# Tuning a minibinder against a Paenibacillus SMI1/KNR4 family protein

The target is an SMI1/KNR4 family protein from Paenibacillus, possibly a single domain of it: MLNISEIRQLFKLNGLSFTHGLTNEEFKQIEKTYDLRFPPDLREMLSHMLPIGHGFPIWRDLSQRGIASMRQYLNMPLEGILFDVQYNQFWYPAWGERPEDNKAALEMARQQYAKVPPLVPLYNHRYMPTEPYEVGNPVLSVYQTDVIVYGANLEDYLQIEFNRKPYEDMDFASVKPIEFWLDLDRTI

The starting design is a 65-residue helical minibinder: MPLSPETLETIREAFARFPDELAALGLTEEEVLSALEELESRGVPFPDPDTIWHFLRYAARRARR

The site centers on the target's strand residues R126, S141, Y143, D146, I148 and Y150, bordered by N124 and H125 in a loop and I160, E161 and Y167 in helices. The binder lays helix 4 across these strands, while its R17, F18 and E21 meet the region around target E161 and Y167.

All structures and outcomes here are computed predictions, untested by experiment. Each round makes substitutions in the working design, the best so far, and is judged against it.

## Round 1: R17G and D48N

The R17G/D48N variant is predicted to engage the target far less strongly than the starting design. Binder R17, in helix 1, hydrogen bonds to target N163 and the backbone of I160 and E161. Binder D48, in the loop before helix 4, hydrogen bonds to target N124 and forms a salt bridge with R126. Both charges are removed and no reliable pose remains, so either loss could be responsible.

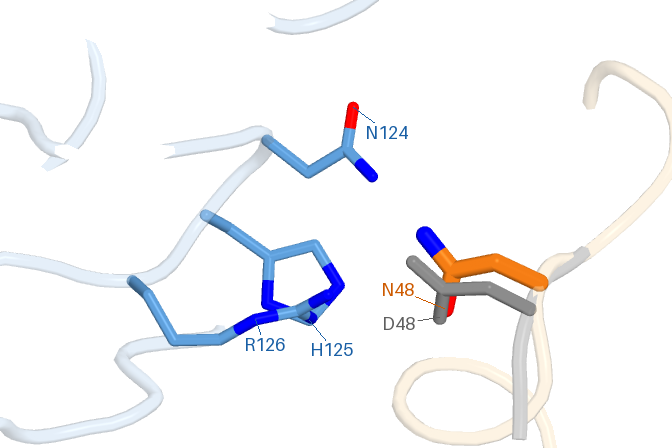
D48N near target N124, H125 and R126, overlaid on the earlier pose, with the old side chain gray, the new one orange and target residues blue. Here and below, any dashes link polar atoms that lie close in one sampled model; the text counts only contacts that most of the models share.

## Round 2: D48L

With D48L, the modelled binder is likely much looser than the working design. Leucine can neither hydrogen bond to target N124 nor pair with R126, and the binder finds no dependable placement. This single change suggests that the aspartate is an anchor.

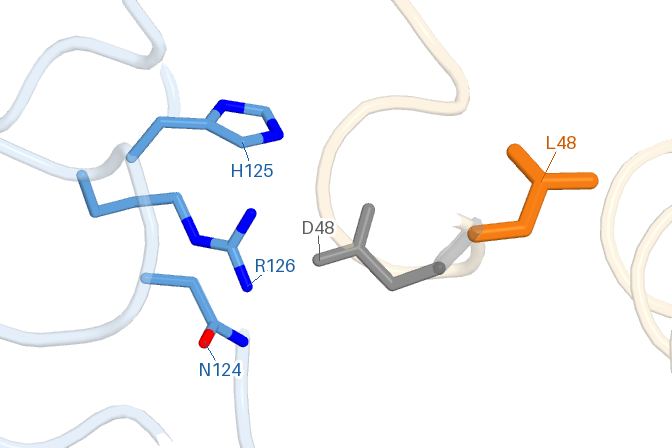
D48L beside target N124, H125 and R126, overlaid on the earlier pose.

## Round 3: R61L

Predicted affinity falls sharply following R61L. Binder R61, late in helix 4, forms a salt bridge with target D146; with leucine, the pose becomes uncertain. A positive or at least polar side chain seems to suit this acidic neighborhood.

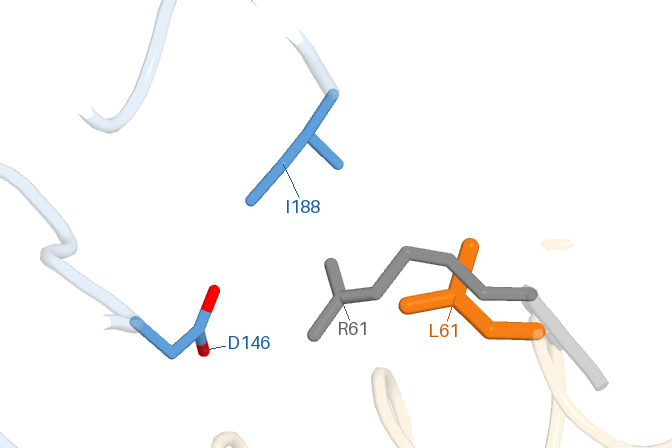
R61L with target D146 and I188, superimposed on the earlier pose.

## Round 4: E21L

For E21L, computed binding deteriorates severely. Binder E21, in helix 2, rests against target Y167. Leucine might seem a natural partner for an aromatic ring, yet no convincing complex emerges, and that contact alone does not explain why.

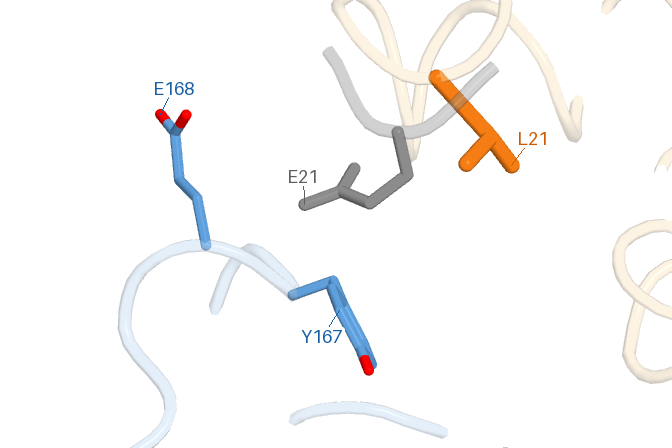
E21L near target Y167 and E168, placed on the earlier pose.

## Round 5: E21Q and Y58R

Together, E21Q and Y58R are predicted to favor binding. Binder Q21 keeps the contact with target Y167. In helix 4, Y58 lay against target D146, whereas R58 reaches D84 to form a salt bridge. Binder H54 also gains contact with target V142 and V147, although some polar links lapse, including binder R57 to target D185. The new charge pair is a plausible cause, but neither substitution is tested alone. Both enter the working design.

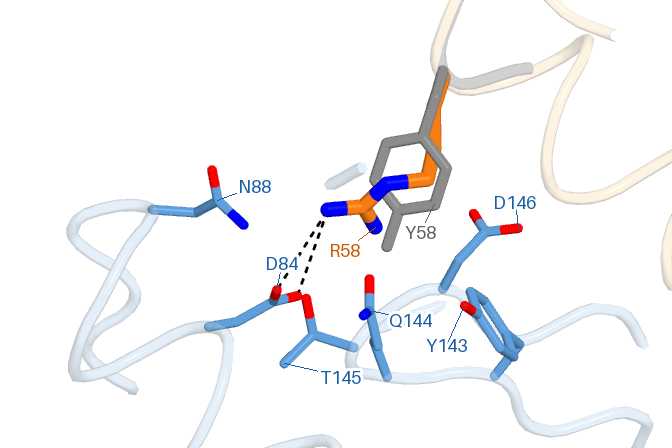
Y58R among target D84, N88, Y143, Q144, T145 and D146.

## Round 6: R17M and T51Y

The binder bearing R17M and T51Y is expected to stick far worse than the working design. Methionine gives up the arginine's hydrogen bond to the target E161 backbone and finds no stable partner. In helix 4, T51 only grazed target H125; Y51 lies against Y143, but in a different binding pose. The lost bond, the bulky ring or both may displace the binder.

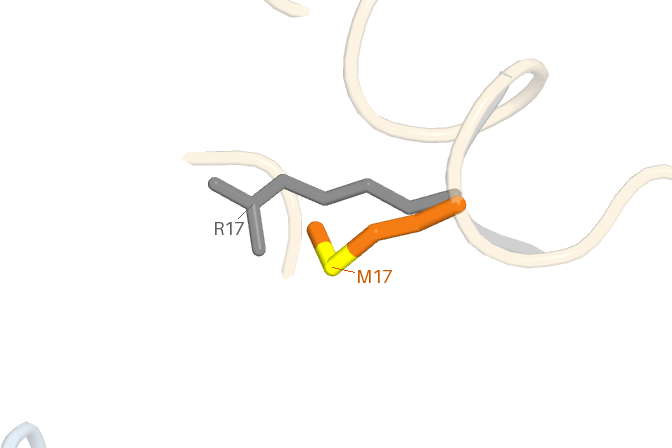
R17M, with the old binder laid onto the new pose and no target residue near enough to draw.

## Round 7: D20P

The D20P variant engages the target less strongly in the prediction. Binder D20, in helix 2, sits near the like charge of target E168, which proline merely brushes. Binder R57 regains target D185, while binder D50 loses packing against target S141. Removing a repulsion ought to help, so the cost may come from proline's constraint on the backbone.

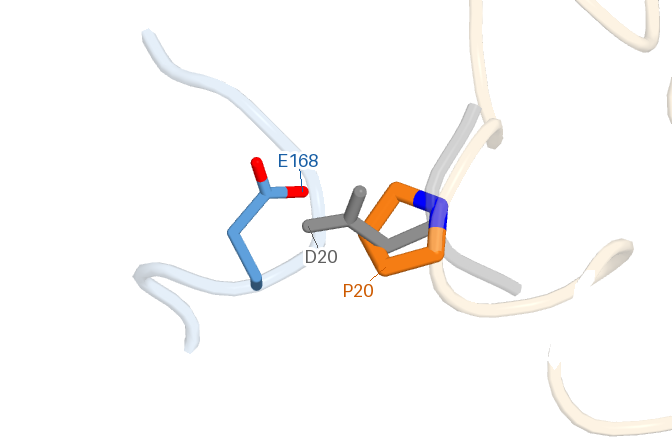
D20P next to target E168.

## Round 8: R17A and F18L

With R17A and F18L, the prediction points to a much looser binder. Alanine cannot reach the target E161 backbone, and leucine replaces the loop phenylalanine that nestles against target Y150 and Y167. No trustworthy pose survives, and the two effects cannot be separated.

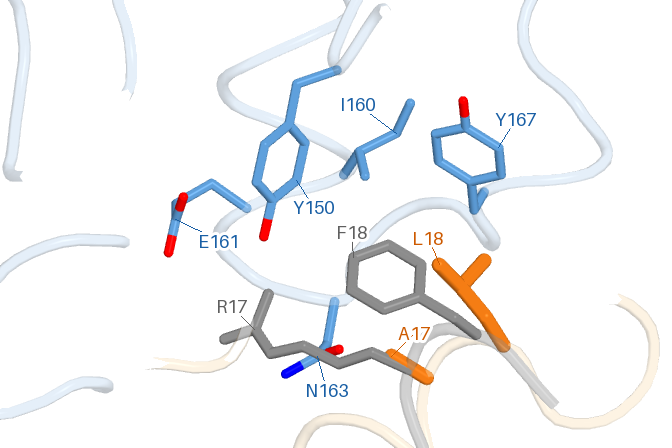
R17A and F18L overlaid on the earlier pose, with target Y150, I160, E161, N163 and Y167.

## Round 9: R17M, F18V, D48S and W53V

Modelled affinity drops steeply after R17M, F18V, D48S and W53V. The binder adopts another pose, in which its positions 17, 18 and 48 have no lasting contacts. Binder W53, in helix 4, covered target I148 and Y167, whereas valine just skims Y150. Stripping polar anchors and aromatic bulk together probably leaves too little to hold the original arrangement.

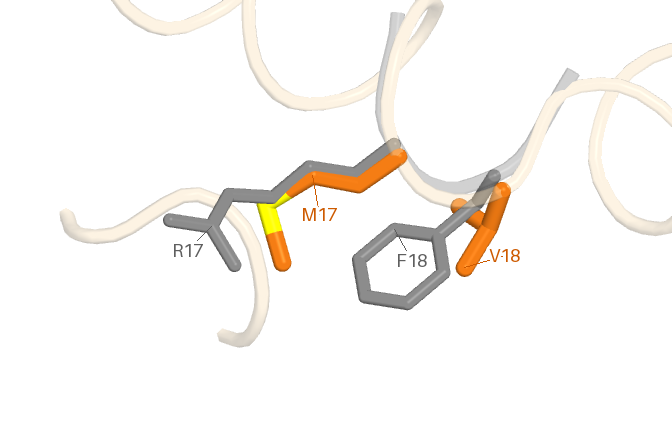
R17M and F18V, with the old binder laid onto the new pose and no target residue within drawing range.

## Round 10: D48S, F55Y, R57G and R58M

For D48S, F55Y, R57G and R58M combined, predicted binding deteriorates greatly. The binder loses the charges that pair its D48, R57 and R58 with target R126, D146 and D84, respectively, and has no well-defined pose. Glycine may also destabilize helix 4. Amid these losses, we learn little about adding a hydroxyl to binder F55, which contacts target Y143.

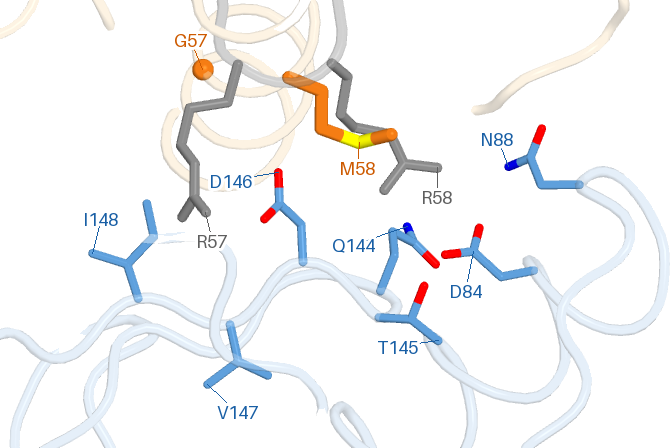
R58M and R57G with target D84, N88, Q144, T145, D146, V147 and I148.

## Round 11: D50I

D50I is favorable for binding in the model. Binder D50, early in helix 4, forms a salt bridge with target R126 and a hydrogen bond with S141. Isoleucine surrenders both, but still fits against target R126, S141 and Y150 and adds I148. Binder T51 recovers a hydrogen bond to target H125, while binder H54 loses target V142.

Burying a carboxylate costs hydration, so a nonpolar side chain probably suits this spot better, particularly with binder D48 still pairing with target R126. I50 joins the working design.

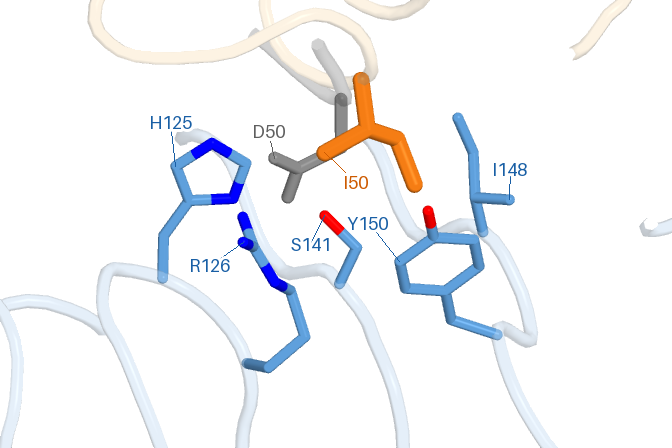
D50I surrounded by target H125, R126, S141, I148 and Y150.

## Round 12: Q21E, E38A, T51M and R61K

The binder carrying Q21E, E38A, T51M and R61K is predicted to stick better than the working design. Its restored E21 still meets target Y167, and position 38, in helix 3, makes no consistent contact before or after. Binder M51 trades threonine's hydrogen bond to target H125 for packing across H125 and Y143. Binder K61 stays positive but only grazes target D146, so the earlier salt bridge appears dispensable here.

Binder H54 regains target V142, and binder R58 now lies against target D146. The methionine is an appealing explanation, though its share is not isolated. All four substitutions are carried forward.

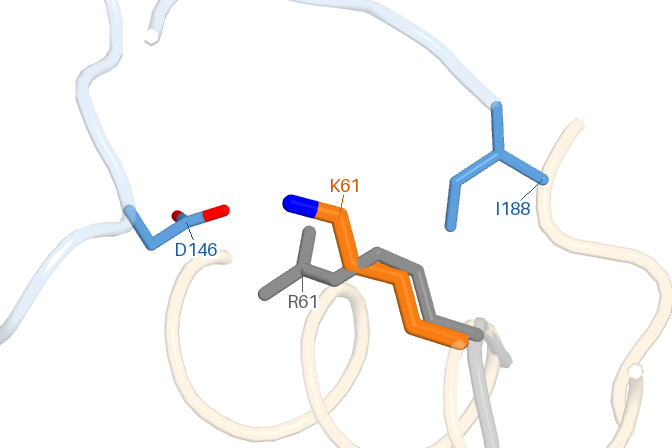
R61K near target D146 and I188.

## Round 13: M51F and H54M

The M51F/H54M variant is computed to engage the target far less strongly. Binder F51 still contacts target H125 and Y143. Binder M54, midway along helix 4, keeps most of the histidine's packing but loses its hydrogen bonds to target S141 and D146. New contacts from binder P45 and F46 do not compensate. Unsatisfied polar groups are a likely cost, although the rigid ring at 51 may contribute.

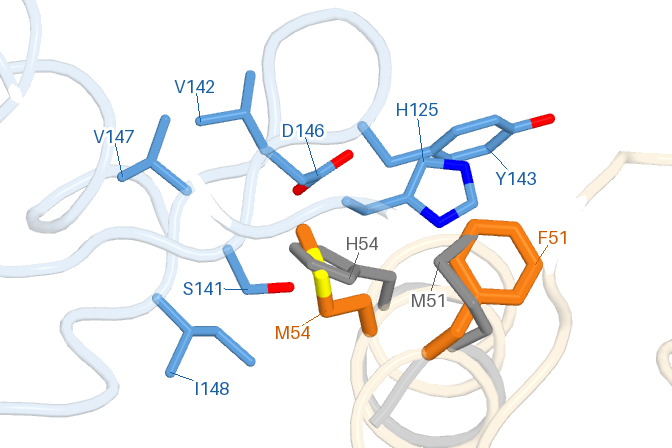
H54M and M51F with target H125, S141, V142, Y143, D146, V147 and I148.

## Round 14: R17K

With R17K, the modelled binder is likely on par with the working design. Binder R17 now hydrogen bonds to target Y150 and the E161 backbone; lysine keeps both and adds N163 and the I160 backbone. The extra bonds bring no clear gain, suggesting that either long, positive donor serves. R17 stays.

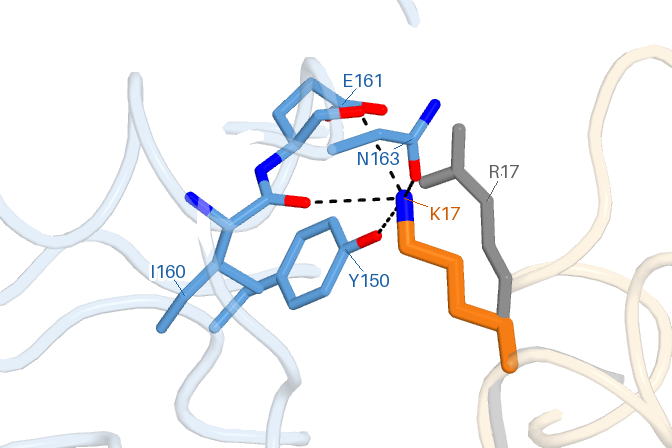
R17K with target Y150, I160, E161 and N163.

## Round 15: R17S, L25R, F55I and R57Q

Expected affinity decreases drastically following R17S, L25R, F55I and R57Q. On the binder, serine shortens the donor at 17, arginine puts a charge in helix 2 near target I188, isoleucine removes the ring against target Y143, and glutamine cannot form a salt bridge with target D146. The complex has no reliable pose, and no single culprit can be named.

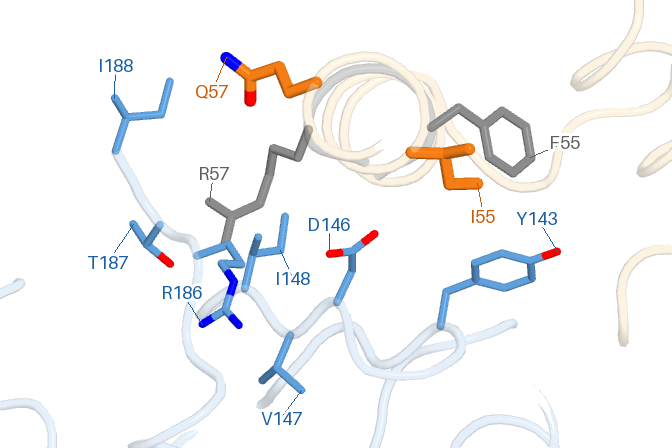
R57Q and F55I with target Y143, D146, V147, I148, R186, T187 and I188.

## Round 16: F18M, L25I, D48E and F55M

For F18M, L25I, D48E and F55M, binding is predicted to deteriorate heavily. Neither methionine keeps its phenylalanine's contacts with the target tyrosines, and binder I25 loses a faint touch on target I188. Binder E48 retains the salt bridge to target R126 but loses N124 and approaches the like charge of E161. Binder R17 and E21 disengage, while its E9 and E13 meet target Y167. Preserving charge and hydrophobicity without shape seems insufficient.

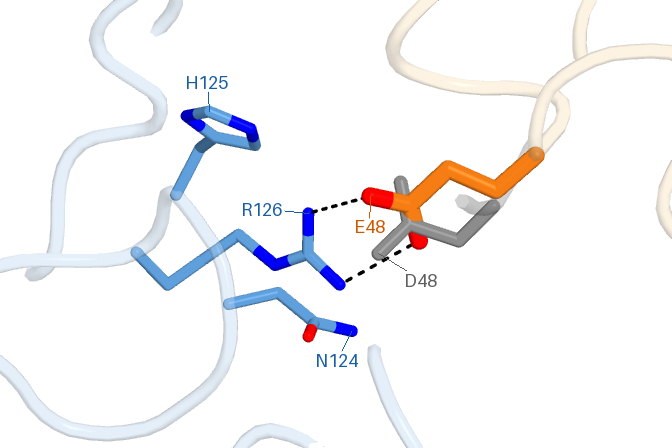
D48E beside target N124, H125 and R126.

## Round 17: M51L

M51L is unfavorable for predicted binding. Binder M51 spans target H125 and Y143, whereas leucine meets only Y143. Binder D48 also loses its hydrogen bond to target N124, though binder R57 regains target D185. Methionine's longer, flexible chain probably bridges the two rings better, and it stays.

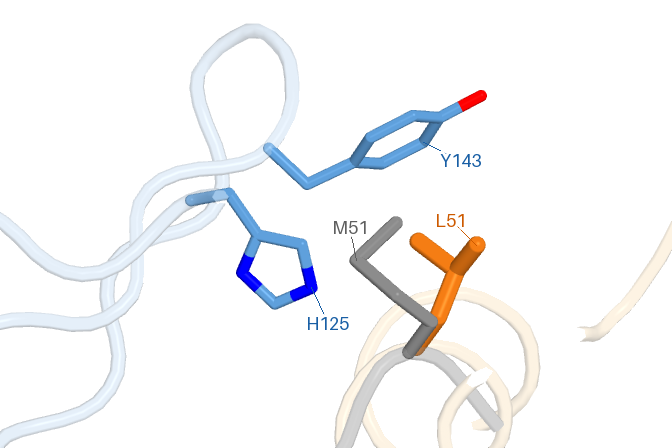
M51L with target H125 and Y143.

## The final design

The best design overall comes from round 12: MPLSPETLETIREAFARFPDELAALGLTEEEVLSALEALESRGVPFPDPIMIWHFLRRAAKRARR

It differs from the start by E38A, D50I, T51M, Y58R and R61K. It is predicted to bind far better, with a confidently modelled interface.

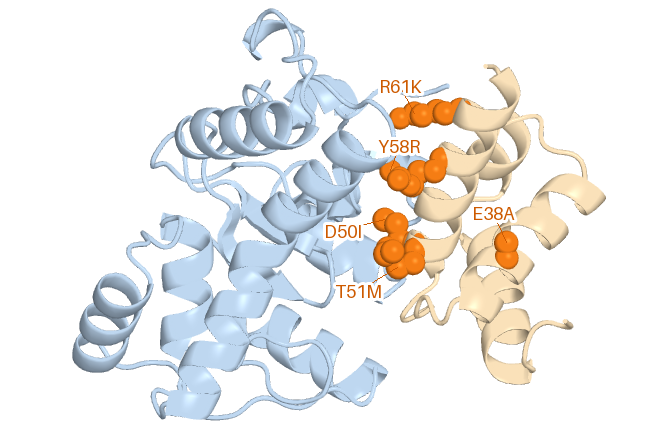
The final complex, with the target pale blue, the binder pale orange and side chains that differ from the start as orange spheres.

## What this target wants

The predictions favor a largely nonpolar face on binder helix 4: isoleucine at 50 against target I148 and Y150, and methionine at 51 across target H125 and Y143. Binder F18, W53 and F55 supply rings against the target's tyrosines, and binder H54 hydrogen bonds to target S141 and D146, although these four are only ever changed alongside other residues.

Around that face, they favor aspartate at binder 48 for target N124 and R126, arginines at binder 57 and 58 for target D146 and D84, and arginine or lysine at binder 17 for the target E161 backbone. Binder 21 accommodates glutamate or glutamine, and 61 arginine or lysine.

They argue against leucine at binder 21, 48, 51 or 61, proline at 20, and removing several anchors at once. Trading a charge for a hydrophobic side chain is predicted to pay at binder 50, where the target offers nonpolar surface and a neighboring aspartate keeps its arginine paired.